Designing a minibinder against a Corynebacterium IS21-like transposase

The starting design is a helical minibinder of 92 residues that rests on its target mainly through helices 2 and 4. The target is a Corynebacterium protein annotated as containing an IS21-like transposase C-terminal domain, and the sequence here may be just one domain of it. Both the complexes and the binding outcomes are computed, not measured.

Target: MFGVRPAVRLPRNYYVTVDTNQYSVDPTFIDRLVTVRSTLDEIAVTGPHGEPAAVHPRHWGQHKVITDPAHTQTARAMRRDLATASERFQPDTAVDIADLSIYDHIA

Starting design: MSRAERERATPEEAIDDLEDEALIAFLRVNAVERGYPDTIEPAKAKLNLLAETIYDYGRLFPDDPEVRRAVREAHRSLLMLRERLERALAAR

Predicted complex (target, then binder):
Amino acid sequence: MFGVRPAVRLPRNYYVTVDTNQYSVDPTFIDRLVTVRSTLDEIAVTGPHGEPAAVHPRHWGQHKVITDPAHTQTARAMRRDLATASERFQPDTAVDIADLSIYDHIA
Amino acid sequence: MSRAERERATPEEAIDDLEDEALIAFLRVNAVERGYPDTIEPAKAKLNLLAETIYDYGRLFPDDPEVRRAVREAHRSLLMLRERLERALAAR
């Protein structure tokens, strides 16, 4: 496959598929539209404003999973940053006890 | 995940869904804080979805201690992210 595909929403696992092979994408683009461009030598992925989101050498095997370790590291950092931010947040203790009625005030 | 899909989730799928929706909401609120255009309504939508997800799984799995832990953690994230969004909007 060569050329540019229609933009797709990056799934939560942060991979795009080209010819049965999966290529990792920068996880900061999860849930955002990304555009995949493929050539003989390269798979390139860009974000909704043309931001670079991934570059991989093209693989011609079948059913391969190609992961850039930087994407795995970014995904771990995002989860850690969320956990840290959540742990530092100190809501009123009376509200903190699994009080699901707070949902009703938003809806 | 839609509400109908959550009705069919296993406890493990519920935990994964809570964690992933909290992460997506986090990314959307971060974009608002960075001042990027056209980010406010997507962030609000994801916070509403996270709240709905928390409510549904808390109701569906009232006696599962691992789901209850995940619900509590996601709820804490929701409250934190709402406060951050409010501050980011006030600063504009």
């Amino acid at each position: 496959m060569f050329g540019v595909r229609p933009a797709v929403r990056l799934p939560r696992n942060y991979y795009v598929t080209v010819d049965t092979n999966q290529y990792s994408v920068d996880p900061t683009f999860i849930d955002r539209l990304v555009t995949v461009r493929s050539t003989l030598d390269e798979i390139a992925v860009t974000g909704p404003h043309g931001e670079p989101a991934a570059v991989h050498p093209r693989h011609w095997g079948q059913h391969k999973v190609i992961t850039d370790p930087a994407h795995t590291q970014t995904a771990r950092a995002m989860r850690r940053d969320l956990a840290t931010a959540s742990e530092r947040f100190q809501p009123d203790t009376a509200v903190d006890i699994a009080d699901l009625s707070i949902y009703d005030h938003i809806a | 995940m839609s509400r109908a899909e959550r009705e069919r989730a296993t406890p493990e799928e519920a935990i994964d869904d809570l964690e992933d929706e909290a992460l997506i909401a986090f990314l959307r609120v971060n974009a608002v804080e960075r001042g990027y255009p056209d980010t406010i309504e997507p962030a609000k939508a994801k916070l509403n979805l996270l709240a709905e997800t928390i409510y549904d799984y808390g109701r569906l799995f009232p006696d599962d201690p691992e789901v209850r832990r995940a619900v509590r953690e996601a709820h804490r994230s929701l409250l934190m992210l709402r406060e951050r969004l409010e501050r980011a909007l006030a600063a504009r």

On binder helix 2, D17 and D20 form salt bridges with target R12, and D20 also pairs with target R79. Binder L23, F26 and L27 cover the target helix around M78 and L82, while binder I24, R28 and K46 meet target D31. On helix 4, binder R76 hydrogen-bonds to the backbone of target S86 and F89, and binder L79, M80 and E83 gather around that phenylalanine.

Each candidate mutates the binder and is compared with the working design, meaning the best one so far.

With R84→L, computed binding goes down. The helix 4 arginine only grazes target A85, and the leucine finds no lasting partner. New packing appears elsewhere, against target I97 and A107, so the contacts do not explain the decline.

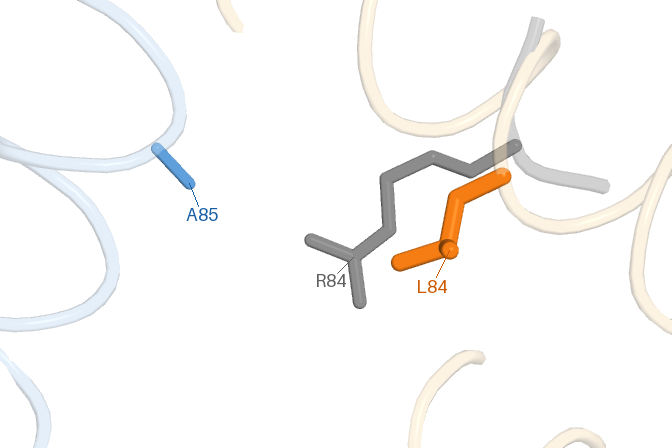
R84→L beside target A85, with the old side chain in gray, the new one in orange and the target in blue. These views use one predicted model apiece and draw its polar contacts as dashes; the text goes by what most predictions agree on, which may be fewer bonds.

E19→R + V71→F + E83→I leaves predicted binding about the same. Binder R19 keeps the backbone hydrogen bond to target R79 and adds packing, but brings like charges together. Binder F71 loses the valine's faint touch on target L100. Isoleucine at 83 lies against target F89 as glutamate does, suggesting that this contact needs no charge.

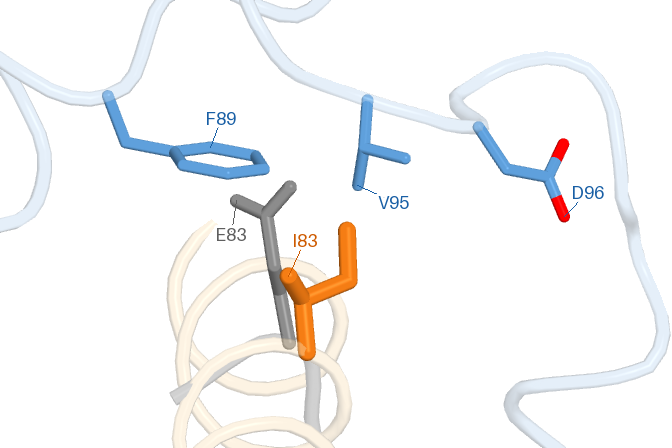
E83→I with target F89, V95 and D96, the old binder overlaid on the new pose.

H75→N makes no real difference to computed binding. This helix 4 position trades glancing contact with target V95 and I102 for packing against target Y103, apparently an even exchange.

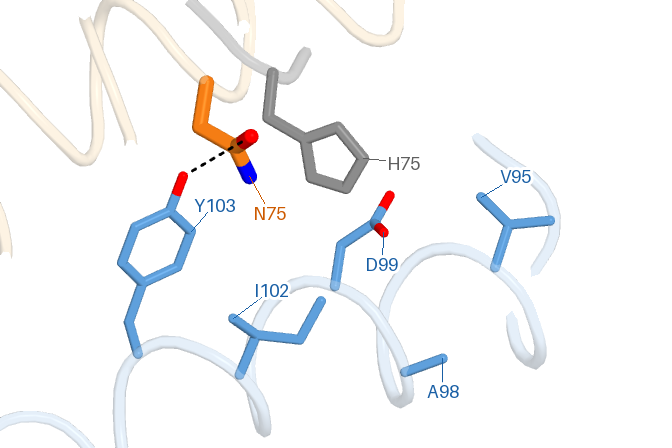
H75→N among target V95, I102 and Y103.

After M1→D, predicted binding is essentially unchanged. The methionine at the binder's N-terminus only brushes target R12. An aspartate could in principle pair with that arginine, but it makes no stable contact.

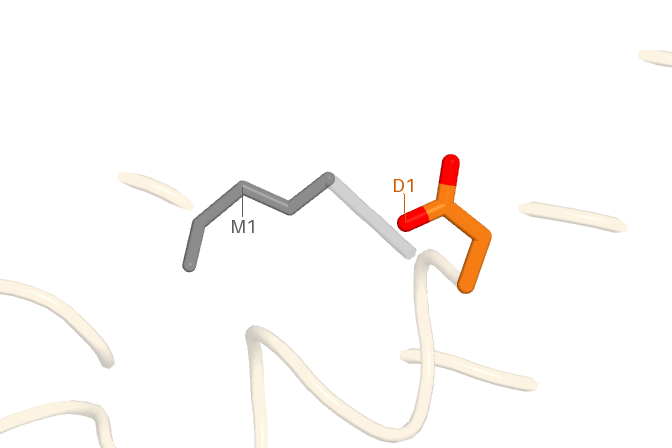
M1→D, with the old binder overlaid on the new pose and no target residue near enough to draw.

The Y55→W candidate is predicted to bind about as well as the working design. On helix 3, the larger ring keeps the contact with target Y103 and extends to I106. Extra coverage of the target's C-terminal tail seems to be worth little here.

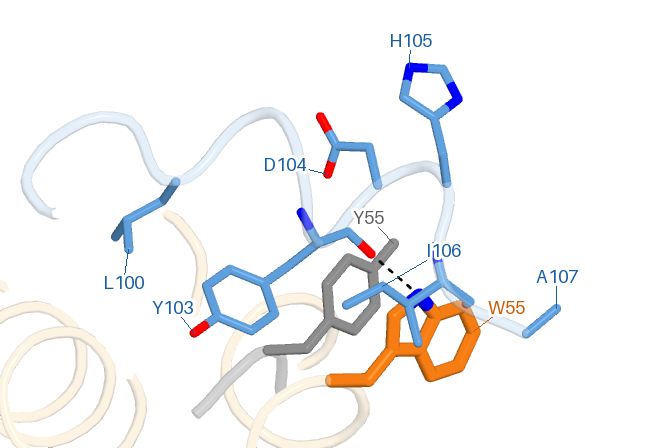
Y55→W near target Y103, H105 and I106.

L79→F is predicted to bind worse. Either side chain sits against target F89, but with phenylalanine, binder R76 loses its hydrogen bond to the target S86 backbone and binder Y55 leaves target Y103. Binder S77 and R82 pick up contacts with those target residues. The bulkier ring may unsettle helix 4's fit more than these replacements can repay.

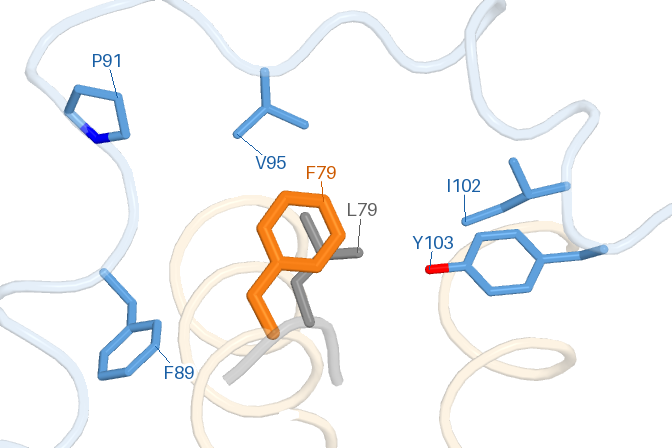
L79→F with target F89, P91 and V95.

Computed binding goes down sharply with L27→A + R76→K + S77→D. Alanine hardly reaches target M78, which the leucine covers, and lysine gives up the arginine's hydrogen bonds to the backbone of target S86 and F89. The aspartate, replacing a loosely engaged serine, hydrogen-bonds to target S86 but puts a charge against hydrophobic target L82. Lost packing and an awkwardly placed charge are plausible causes, though the mutations cannot be separated.

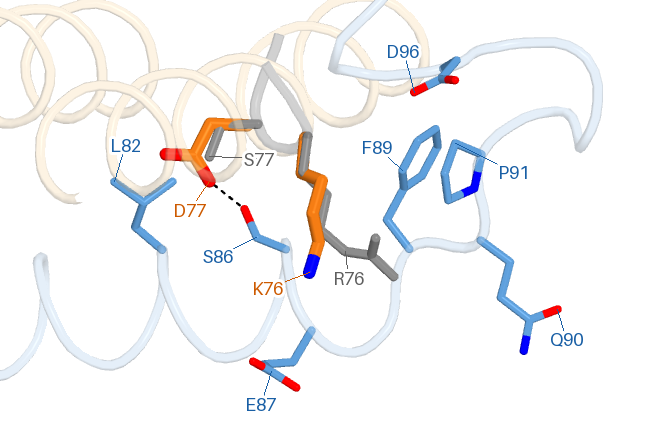
R76→K + S77→D facing target L82, S86 and F89.

With A31→L, computed binding goes up. The helix 2 alanine has no regular partner, whereas leucine reaches target R32, whose long side chain offers nonpolar surface as well as charge. Binder R28 also ceases to sit close to that like-charged arginine. Either effect could contribute, and A31→L is carried forward into the working design.

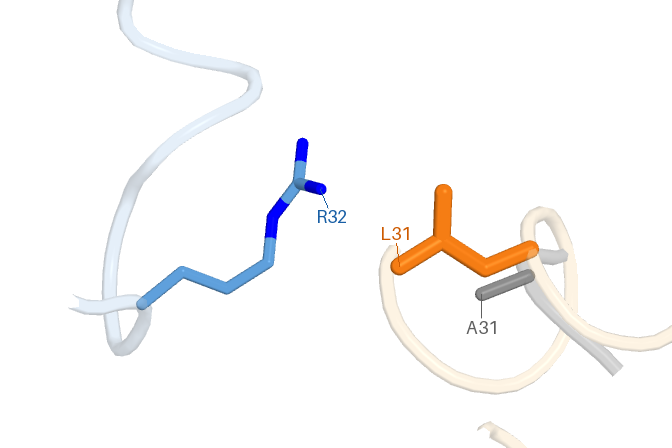
A31→L next to target R32.

R76→E leaves computed binding level with the new working design. The hydrogen bonds to the backbone of target S86 and F89 disappear, and glutamate only skims F89. Binder S77 gains a hydrogen bond to target S86, which may compensate. The arginine therefore looks more dispensable than its contacts suggest.

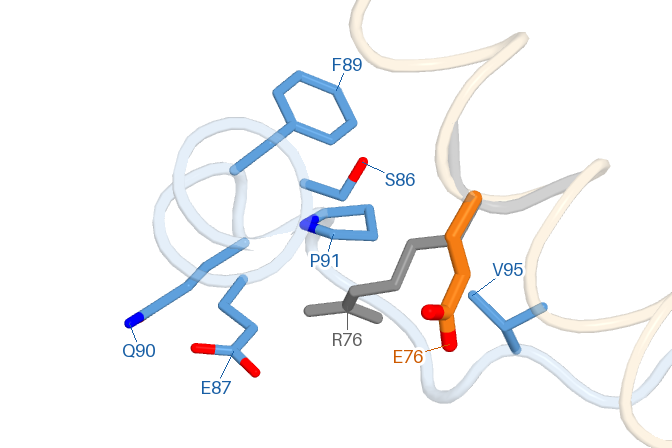
R76→E alongside target S86, E87 and F89.

The candidate F26→K + R76→M + L79→Q is predicted to bind much worse. Lysine retains the ring's contact with target L82 but not D81. Methionine exchanges hydrogen bonds for packing on target S86, F89 and P91, and glutamine still meets F89. Elsewhere, binder M80 loses target S86, among other changes. Since position 76 tolerates glutamate, the polar replacements at hydrophobic positions 26 and 79 are the likelier causes, although neither is isolated.

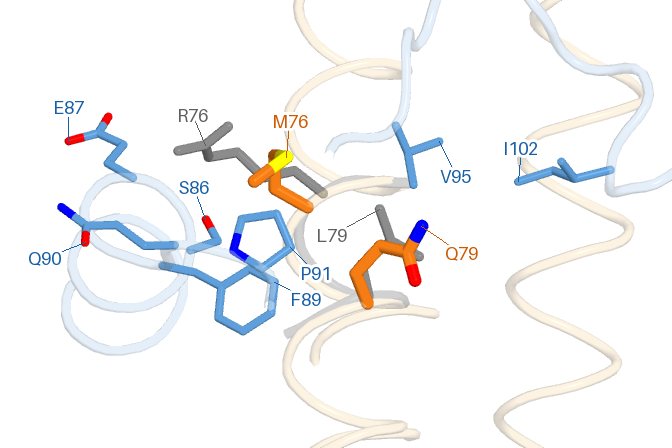
R76→M + L79→Q around target S86, F89 and P91.

For E21→F + L23→M + R68→Q, predicted binding holds steady. In the working design, binder E21 forms a salt bridge with target R12. Phenylalanine loses it, and the bridge from binder D20 to target R79 goes too. Methionine keeps the leucine's contacts with target M78, R79 and L82 and adds R12, perhaps offsetting those losses. Position 68 gives up only a marginal contact with target A98.

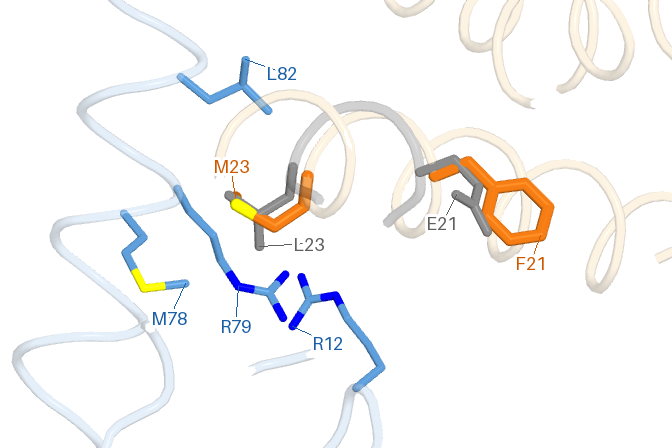
E21→F + L23→M with target R12, M78, R79 and L82.

L31→D + T39→S + H75→L is predicted to bind better. Binder D31 turns the packing against target R32 into a salt bridge. Binder L75 rests on target L100, replacing the histidine's contacts with V95, I102 and Y103, while position 39 has no steady contact before or after. The pose shifts: binder L27 gains target T28, and binder R28 leaves target D31 to hydrogen-bond with the backbone of target T28 and I30. Charge pairing is an appealing explanation, but no single mutation can be credited. All three enter the working design.

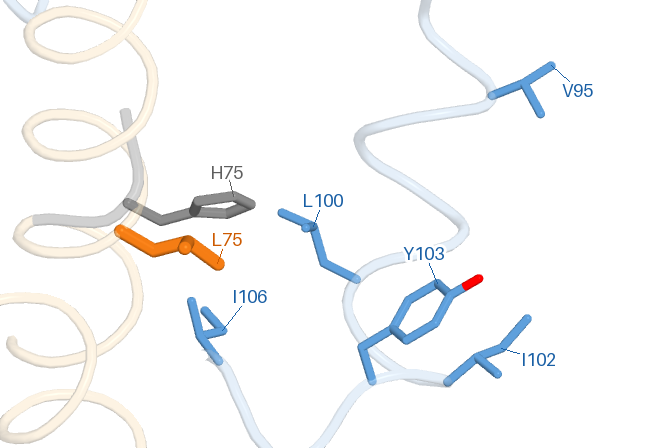
H75→L among target V95, L100, I102 and Y103.

E21→Q + L27→Y + E73→D sends computed binding far down. Glutamine drops the salt bridge with target R12, and position 73 loses a slight touch on target S86. Tyrosine meets target T28 and M78 as leucine does, but the pose moves. An earlier candidate loses the same bridge without a net penalty, so a poor fit of the larger tyrosine is a reasonable, unproven guess.

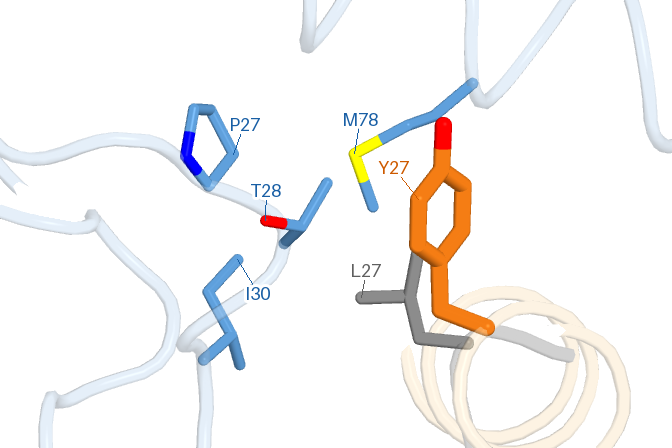
L27→Y near target P27, T28, I30 and M78.

With R28→L + E52→R + Y55→T, the design is predicted to bind far worse. A leucine side chain cannot make the arginine's hydrogen bonds to the backbone of target T28 and I30, and it scarcely reaches target R32. Position 52 stays unengaged, and position 55 moves from target H105 to Y103. As the pose shifts, binder Y36 loses target R32, H49 and E51, while binder I54 and R59 gain contacts on the tail. R28 may help seat this end of the interface, though it is not changed alone.

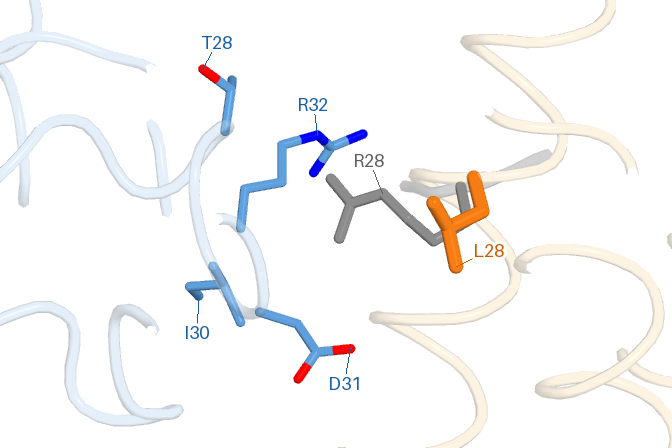
R28→L facing target T28, I30, D31 and R32.

E19→Q has no appreciable effect on computed binding. In the current pose, both glutamate and glutamine sit at the fringe of target R79, so the charge probably contributes little.

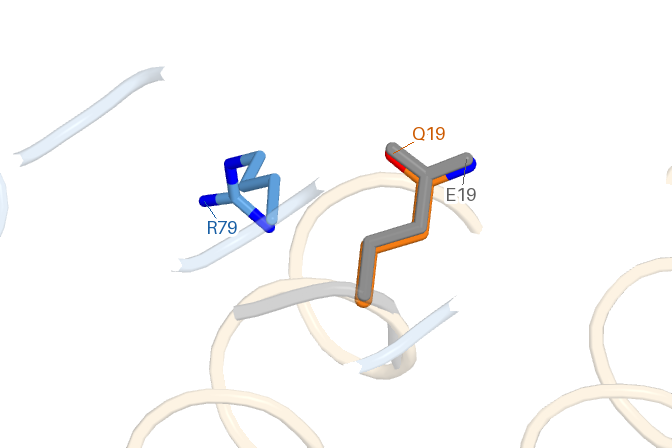
E19→Q beside target R79.

Predicted binding stays about where it is with Y55→L. The tyrosine lies against target H105 and the leucine against target Y103, again suggesting that the tail accepts different hydrophobic shapes.

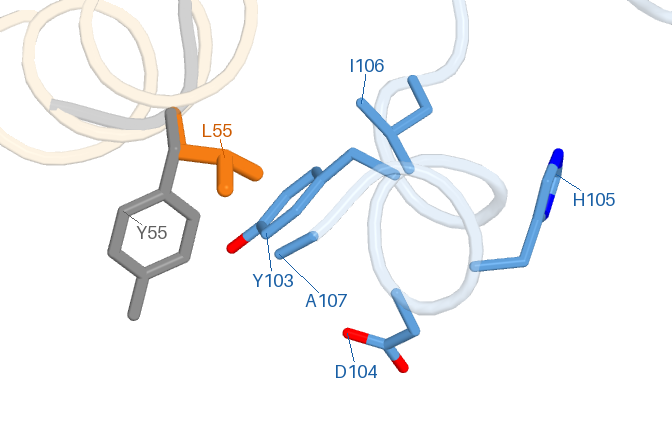
Y55→L along target Y103, D104 and H105.

L75→K is predicted to bind much like the working design. Lysine exchanges the contact with target L100 for contacts with target I97 and A98, presumably through its aliphatic stem. Leucine itself thus seems unnecessary here.

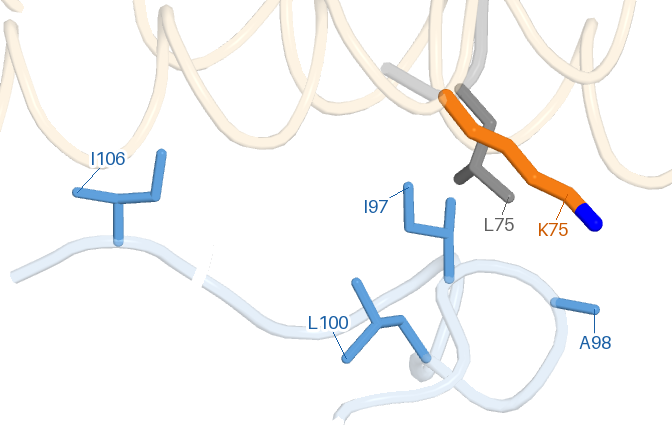
L75→K with target I97, A98 and L100.

The best design overall carries A31→D + T39→S + H75→L relative to the start, with position 31 passing through leucine on the way. It is predicted to bind far better than the starting design, and its interface is modeled with confidence.

Final design: MSRAERERATPEEAIDDLEDEALIAFLRVNDVERGYPDSIEPAKAKLNLLAETIYDYGRLFPDDPEVRRAVREALRSLLMLRERLERALAAR

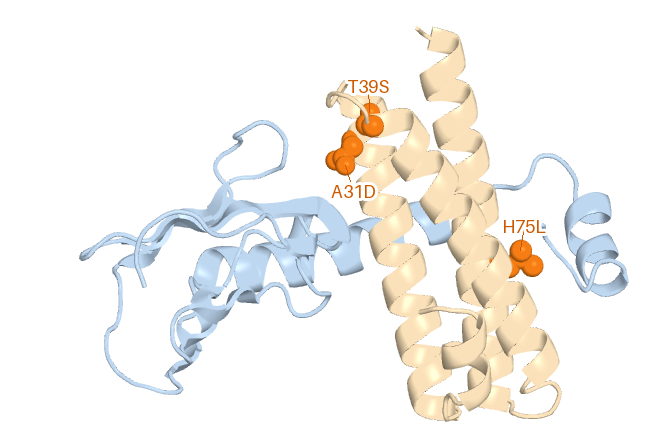
The whole final complex, with the target in pale blue, the binder in pale orange and the side chains that differ from the start as orange spheres.

Against this target, the predictions favor a hydrophobic face on helix 2 with charged residues at either end. Binder L23, F26 and L27 cover the surface around target M78 and L82, and binder I24 meets target I30. At one end, acidic D17, D20 and E21 pair with target R12. At the other, binder R28 donates hydrogen bonds to the target backbone, binder K46 pairs with target D31, and binder Y36 lies across target R32, H49 and E51. Binder position 31 is favored when it reaches target R32: leucine helps by itself, and aspartate belongs to the best combination.

On helix 4, the favored arrangement surrounds target F89 with binder L79, M80 and E83, with leucine preferred to phenylalanine at 79. Binder positions 19, 55, 75 and 76 accept varied side chains with little predicted effect.

The predictions argue against L79→F and R84→L individually. They also suggest avoiding a much smaller or larger residue at 27, polar residues at 26 and 79, and removal of the arginine at 28, although each of those warnings comes from mutations made in combination.